Substitutions in a minibinder against bacterial ribosomal protein bS6

The starting design was an 80-residue minibinder of strands and helices, and it had no reliably predicted position on its target, the bacterial small ribosomal subunit protein bS6. All structures and binding changes described here came from a computational model, and none was measured.

Target sequence: MAGQNPARGGGILNKYEVVFIVRPDASEETIGQAAEKAQEQVTRNGGIILGLENWGKKKLAYELQRFSEGTYFKMDIEGPGDIVDKLARHFSLSEEVIRHQTIKPVEKKSAAP

Starting binder sequence: GSLSSLTVTVTRKEDVYRIELEVLGEVPYMYVSRANARERARRALRYNKNIRKMLEKYGISFEEAYEIVRRKLEEAIASQ

Modelled complex:
Amino acid sequence: MAGQNPARGGGILNKYEVVFIVRPDASEETIGQAAEKAQEQVTRNGGIILGLENWGKKKLAYELQRFSEGTYFKMDIEGPGDIVDKLARHFSLSEEVIRHQTIKPVEKKSAAP
Amino acid sequence: GSLSSLTVTVTRKEDVYRIELEVLGEVPYMYVSRANARERARRALRYNKNIRKMLEKYGISFEEAYEIVRRKLEEAIASQ
Repeated sequence: MAGQNPARGGGILNKYEVVFIVRPDASEETIGQAAEKAQEQVTRNGGIILGLENWGKKKLAYELQRFSEGTYFKMDIEGPGDIVDKLARHFSLSEEVIRHQTIKPVEKKSAAP
Repeated sequence: GSLSSLTVTVTRKEDVYRIELEVLGEVPYMYVSRANARERARRALRYNKNIRKMLEKYGISFEEAYEIVRRKLEEAIASQ
């Protein structure tokens, strides 16, 4: 690739917890595809999937208005800092995802030397 | 008998590989970038909790799993 770096330099990857909720009336196929698409987006944007948990269908909290329930996923990832915005955009465009949140968890190191 | 064994399937998609690992009907999977697939597959296998949990459940070491993943990944790369 002329005039470009052939690879991203040793950029720092941060750990994130991503929770996303799929609408309760989605088919099993749609629920599975939502999980696949989320992981694909992480990978395409330089991230690594550390795990994905399906927490099952849970009732949504009531805040400004009533909500029914949804299928909760928790995805643990590592990625460059811009991955948070990229994922938020992905989820915003996904009709099947009714809520999402990404947080940077408190990181504990392995035992110090 | 019906002893479990690790089956690895690598599927090429546009700019990623999807790598499935199957033991006794459990099929966790991971995605790795095609651009650095070999190193990314090694890292993903080491750190992916879903895969590590399945491997631990069935007594498959990282080294055993990685050898199979590596071989299947090389086959996929070569077959383009």

Substitutions always refer to the binder, and each round was compared with the working design, the best one found up to then.

Round 1. The Asp15→Trp/Tyr29→His variant's predicted affinity sank below that of the starting design. A loop acid had become a bulky aromatic, and a tyrosine in the third strand a smaller, more polar ring. Neither version could be placed reliably on the target, so no contacts explained the drop, and the pair was set aside.

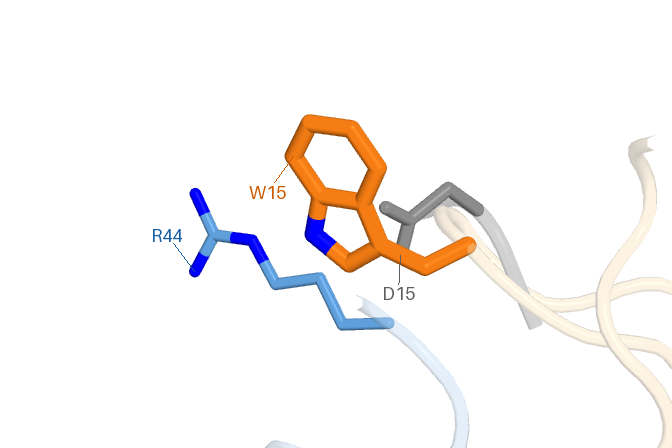
Binder Asp15→Trp with target Arg44, showing the old side chain in gray, the new one in orange and the target in blue, as in all close-ups. Throughout, dashed lines are the polar contacts of just the one model drawn; the description keeps to bonds found in a majority of the models.

Round 2. Predicted binding affinity following Tyr47→Phe/Lys49→Ser turned out lower. The changes removed a hydroxyl from the first helix and a positive charge from the second. The binder's position remained uncertain, and the loss could not be assigned to either substitution.

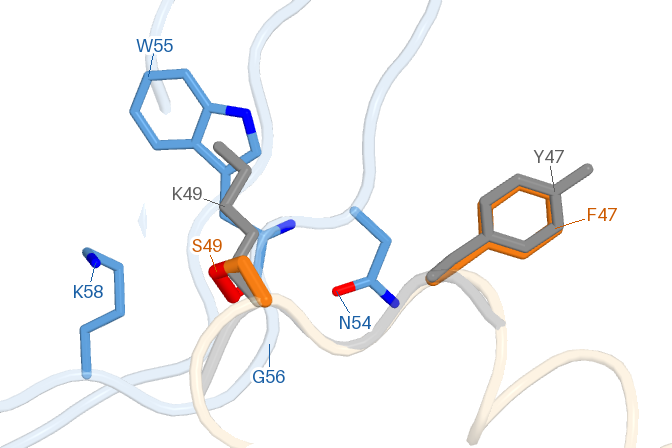
Binder Tyr47→Phe/Lys49→Ser with target Asn54, Trp55, Gly56 and Lys58, the old binder laid onto the new pose.

Round 3. In the Asp15→Lys variant, modelled recognition of the target was poorer. Reversing this loop charge gave no settled binding mode, and so no structural explanation. The starting sequence remained the working design.

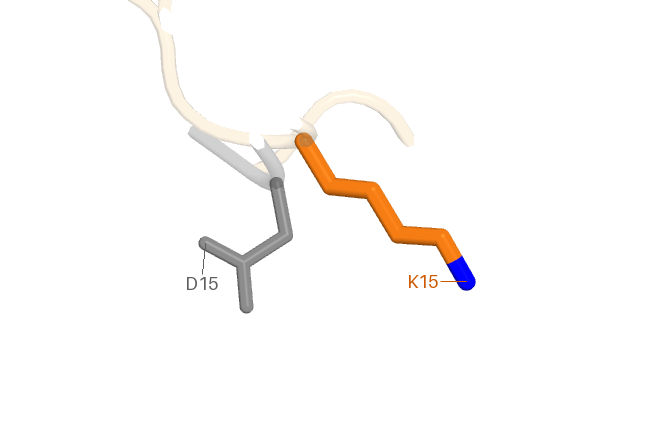
Binder Asp15→Lys, the old binder laid onto the new pose, with no target residue near enough to draw.

Round 4. As for Tyr47→Lys, the binder ended up with better predicted binding. It also took a definite position for the first time. From the first helix, the new lysine lay against Ile48, Leu50 and Glu78 on the target's strands and formed a salt bridge with that glutamate. Lysine plausibly suited the spot because its hydrocarbon stem could cover greasy residues while its tip paired with the acid, a charge pairing that tyrosine could not offer. This became the working design.

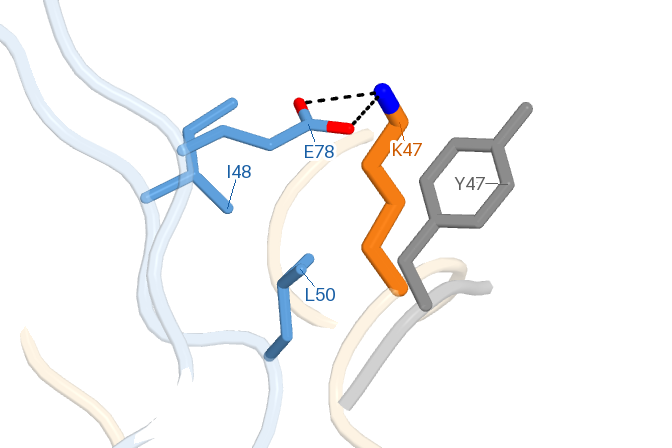
Binder Tyr47→Lys with target Ile48, Leu50 and Glu78.

Round 5. The Val16→Ile/Tyr31→Phe variant's computed affinity rose far above that of the working design. Both positions faced a target helix. In the binder's second strand, Val16 had rested on target Thr43, whereas the longer isoleucine reached target Glu40 and Arg44. In the third strand, Phe31 kept the tyrosine's contact with target Gln39, Glu40 and Thr43 but gave up its hydrogen bonds to Glu36 and Glu40. Nonpolar cover over the stems of these polar residues may have been worth more than the hydrogen bonds, although neither substitution was tested alone. Both were carried forward.

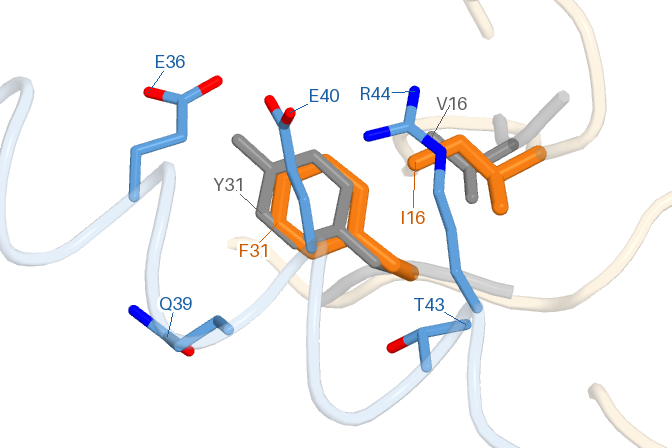
Binder Val16→Ile/Tyr31→Phe with target Glu36, Gln39, Glu40, Thr43 and Arg44.

Round 6. Modelled affinity following Lys13→Ser/Phe31→Ile turned out much lower. Binder Lys13, in the first strand, had formed a salt bridge with target Glu40, and Phe31 had lain across the same helix. Serine lacked the charge and reach, and isoleucine the broad flat face. Either loss could have been why the variant no longer had a dependable position, and it was discarded.

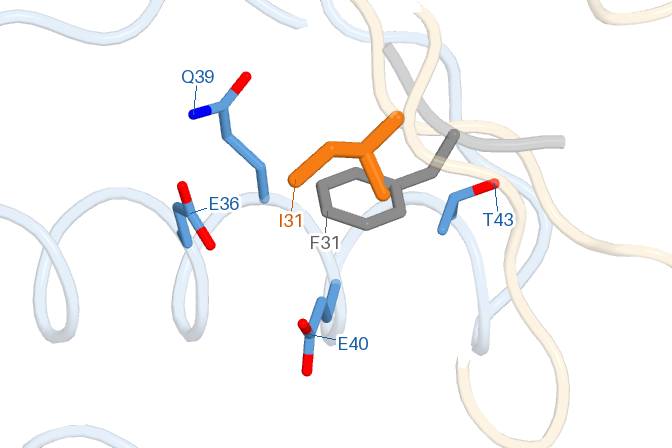
Binder Phe31→Ile with target Glu36, Gln39, Glu40 and Thr43.

Round 7. In the Arg18→Glu variant, predicted recognition of the target was far poorer. The arginine, in the binder's second strand, had been salt-bridged to target Glu36, and after the reversal the binder could not be placed with confidence. This lone change suggested that the acidic stretch of the target helix needed a positive partner, or at least would not accept another acid. Arg18 was kept.

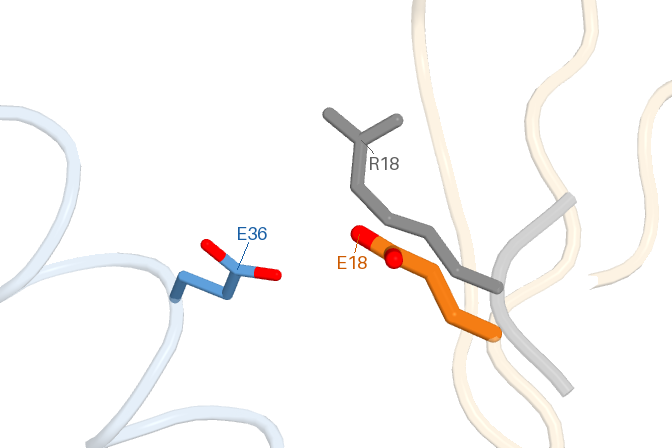
Binder Arg18→Glu with target Glu36.

Round 8. With Glu14→Pro/Phe31→Leu, the binder ended up binding much worse in the model. Loop residue Glu14 had only grazed target Arg44, and the proline gained a backbone hydrogen bond to it. Leu31 met target Gln39, Glu40 and Thr43 as the phenylalanine had, and binder Ile16 picked up target Thr43. However, binder Asp15 lost both its packing and its salt bridge with target Arg44. Proline may have reshaped the loop, or leucine may have covered the helix less fully than a ring. Neither was kept.

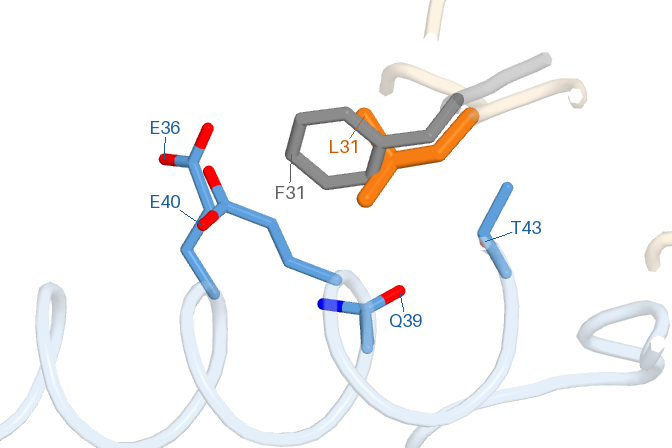
Binder Phe31→Leu with target Glu36, Gln39, Glu40 and Thr43.

Round 9. The Val32→Leu/Arg43→Leu variant's expected affinity climbed above that of the working design. Position 32, in the third strand, only brushed target Thr43 before and after. Position 43, in the first helix, stayed against target Ile48, now offering a wholly nonpolar side chain that was plausibly a better match for isoleucine. Binder Ile16 also shifted from target Glu40 to Thr43. These modest contact changes did not show which leucine mattered, and both entered the working design.

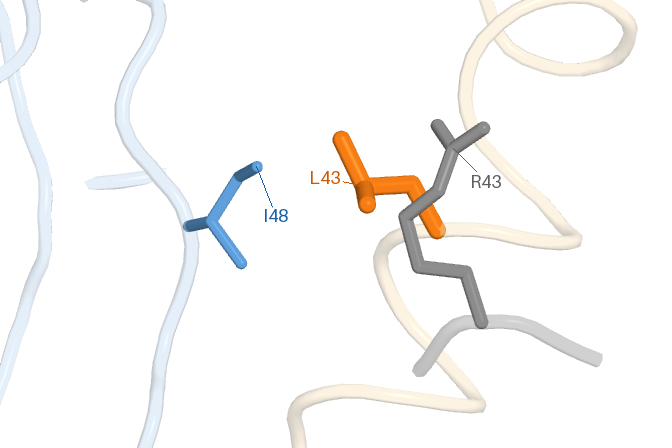
Binder Arg43→Leu with target Ile48.

Round 10. Computed affinity following Leu32→His turned out far lower. The leucine had made only glancing contact with target Thr43, yet the histidine variant had no secure placement. So light a contact did not explain the result. Since valine and leucine had both been accommodated, a polar ring may have disturbed the binder's own packing around this strand. Leu32 stayed.

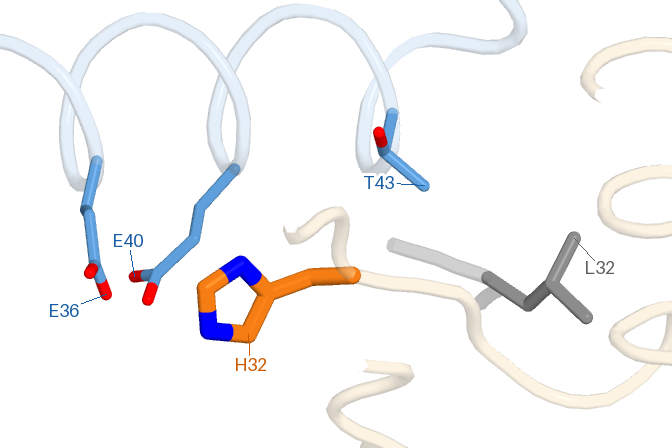
Binder Leu32→His with target Glu36, Glu40 and Thr43, the variant laid onto the earlier design's pose.

Round 11. In the Ile16→Gln/Lys47→Asp variant, modelled recognition was much poorer. Binder Ile16 had covered target Thr43 and Arg44, while Lys47 had lain over target Ile48 and Leu50 and paired with Glu78. The variant put a polar amide at the first site and a short acid at the second, and its position became uncertain. Repulsion from target Glu78 was a likely contributor, though the two effects could not be separated. The working design was unchanged.

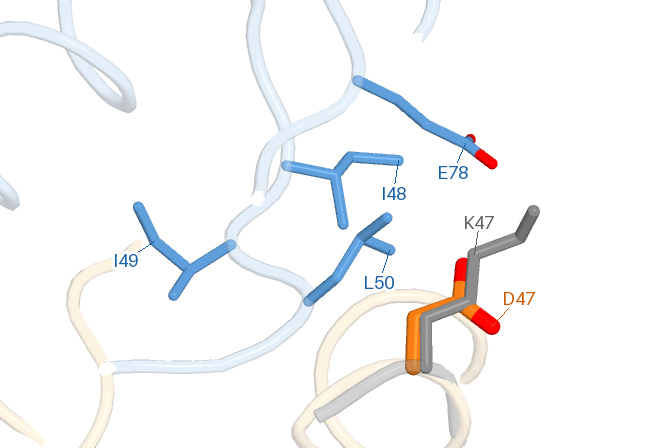
Binder Lys47→Asp with target Ile48, Ile49, Leu50 and Glu78, the variant laid onto the earlier design's pose.

Round 12. As for Ala35→Met, the binder ended up with weaker predicted binding. Neither side chain at this loop position made a consistent contact with the target, so the interface offered no explanation. The added hydrophobic bulk found no steady partner there, and alanine was retained.

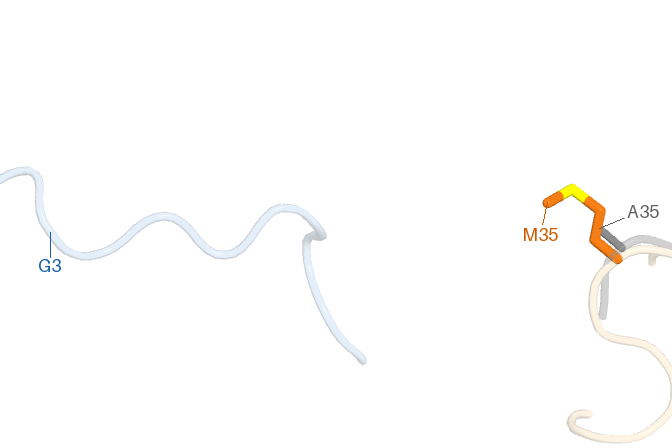
Binder Ala35→Met with target Gly3.

Round 13. The Asn50→Val variant's predicted affinity fell far below that of the working design. From the binder's second helix, the asparagine had hydrogen-bonded to the backbone of target Leu52. Valine merely skimmed target Leu50, Gly51 and Leu52, and neighboring binder Lys49 lost its salt bridge with target Asp76. The amide probably anchored this helix to exposed strand backbone, which a hydrocarbon side chain could not do. Asn50 was kept.

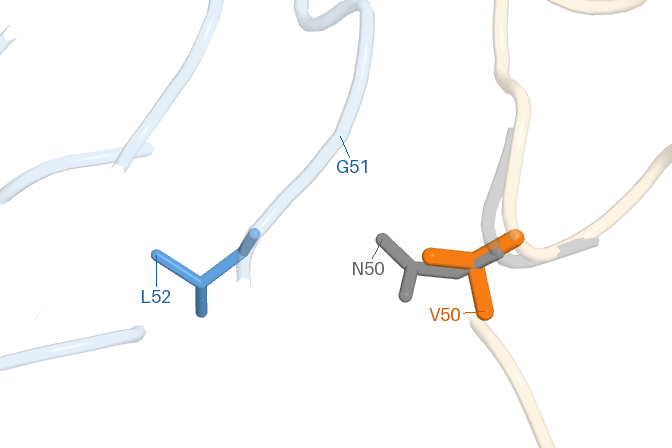
Binder Asn50→Val with target Gly51 and Leu52.

Round 14. Expected affinity following Ser33→Ala/Ala44→Ser turned out much lower. Binder Ser33, in the third strand, had lightly touched target Thr43, and binder Ala44, in the first helix, had been just within reach of target Ile48. The variant lost its defined binding mode, which such faint contacts did not readily explain. A hydroxyl beside the target isoleucine may have been unfavorable, but either change could also have affected the fold. Both were dropped.

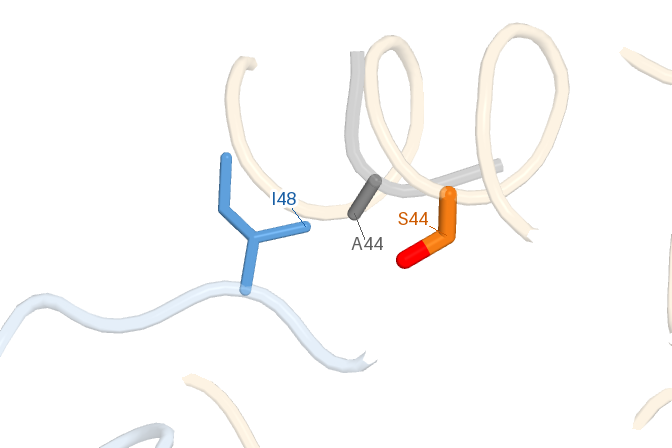
Binder Ala44→Ser with target Ile48, the variant laid onto the earlier design's pose.

Round 15. In the Lys47→Tyr/Asn50→Asp variant, computed recognition was far poorer. Restoring the original tyrosine removed the charge that had paired with target Glu78. Aspartate kept the shape of binder Asn50, the partner of the target's Leu52 backbone, but could not donate a side-chain hydrogen bond and added negative charge. The binder again lacked a trustworthy position, in line with rounds 4 and 13, although the share of each change was unknown. Neither was adopted.

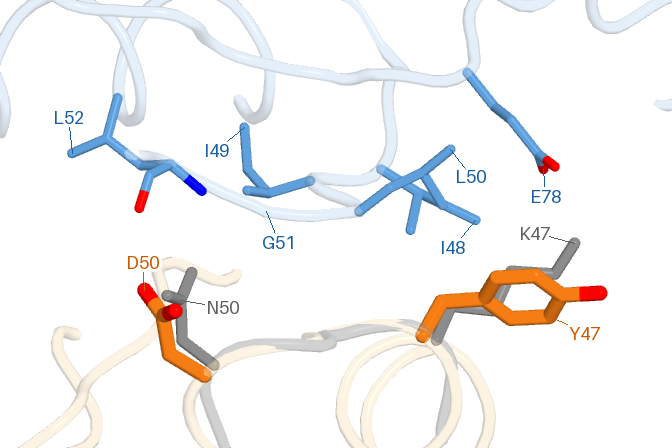
Binder Lys47→Tyr/Asn50→Asp with target Ile48, Ile49, Leu50, Gly51, Leu52 and Glu78, the variant laid onto the earlier design's pose.

Round 16. With Ala44→Met, the binder ended up binding worse in the model. Where alanine had scarcely reached target Ile48, methionine pressed against both Ile48 and Ile49, and binder Ile16 regained target Glu40. Binder Lys47, however, lost its packing against target Glu78. The larger side chain may have crowded the helix out of its best fit, so that the extra contact brought no net benefit. Ala44 stayed.

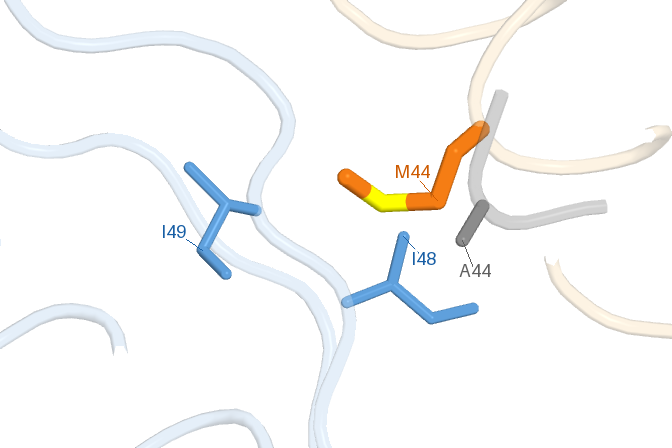
Binder Ala44→Met with target Ile48 and Ile49.

Round 17. The Tyr29→Trp/Lys47→Arg variant's modelled affinity dropped far below that of the working design. Binder Tyr29 had rested against target Glu36 and Gln39 and hydrogen-bonded to the latter, while Lys47 had held the patch formed by target Ile48, Leu50 and Glu78. The replacements preserved aromatic character and positive charge, yet no reliable placement survived. Size or hydrogen-bond geometry probably mattered at one site or both, and the pair was discarded.

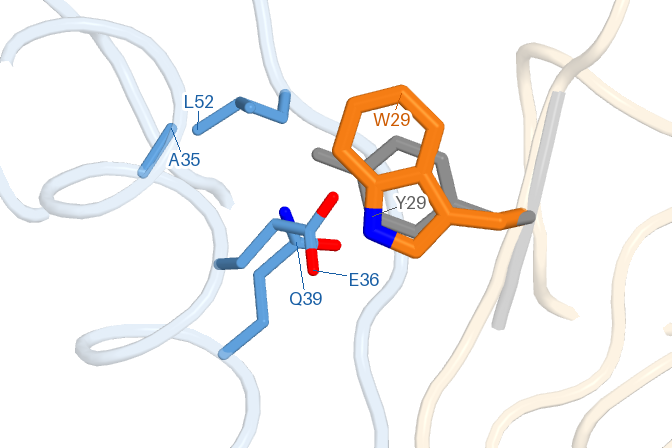
Binder Tyr29→Trp with target Ala35, Glu36, Gln39 and Leu52, the variant laid onto the earlier design's pose.

Round 18. Predicted affinity following Ile16→Ser/Ala44→Gly turned out much lower. Binder Ser16 made a hydrogen bond to target Glu40 in place of the isoleucine's cover over target Thr43 and Arg44. Binder Gly44 remained in marginal contact with target Ile48, but glycine tends to destabilize helices. Lost nonpolar contact, a looser helix or both may have outweighed the new bond, and neither change was kept.

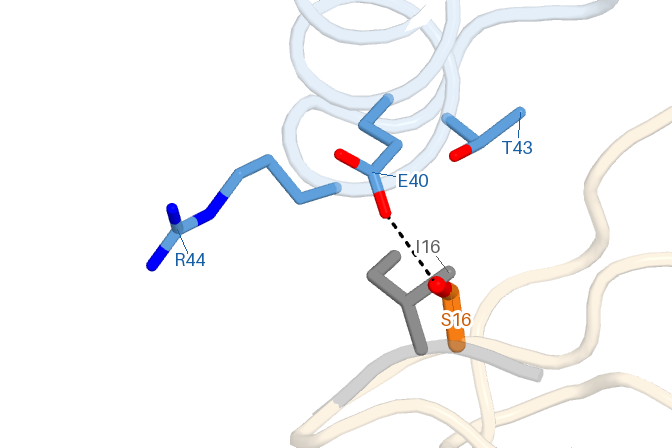
Binder Ile16→Ser with target Glu40, Thr43 and Arg44.

The best design overall was the one from round 9, carrying Val16→Ile/Tyr31→Phe/Val32→Leu/Arg43→Leu/Tyr47→Lys. It had a confidently modelled interface and was predicted to bind far better than the starting design.

Final binder sequence: GSLSSLTVTVTRKEDIYRIELEVLGEVPYMFLSRANARERARLALRKNKNIRKMLEKYGISFEEAYEIVRRKLEEAIASQ

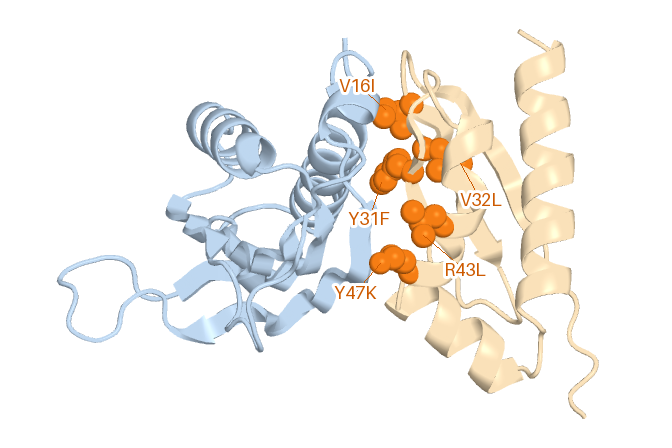
The whole final complex, with the target in pale blue, the binder in pale orange and side chains that differ from the start as orange spheres.

The predictions favored a binder that gripped two adjoining parts of bS6. On the target helix, they favored nonpolar cover flanked by complementary charges. Binder Phe31 lay across target Glu36, Gln39, Glu40 and Thr43, Ile16 covered target Thr43 and Arg44, and Tyr29 added a ring and a hydrogen bond at target Gln39. Around them, binder Lys13, Arg18 and Asp15 paired with target Glu40, Glu36 and Arg44, respectively.

On the target strands, the model favored lysine at binder position 47, spanning target Ile48 and Leu50 to reach Glu78, and asparagine at 50, bonding to the backbone of target Leu52. Binder Lys49 joined the backbone of target Leu50 and paired with target Asp76. Binder Leu43 and Arg40 also covered target Ile48, and that arginine, though never varied, hydrogen-bonded to the backbone of target Gly46.

The clearest things to avoid, judged by single substitutions, were an acid at binder position 18, valine in place of the amide at 50, histidine in place of the aliphatic residue at 32, and methionine in place of alanine at 35 or 44. Paired substitutions argued less directly against polar residues at 16, aliphatic replacements for the ring at 31, and even similar-looking replacements at 29 or 47. Overall, the predictions favored closely fitting side chains and matched charges over added bulk or extra hydrogen bonds for their own sake.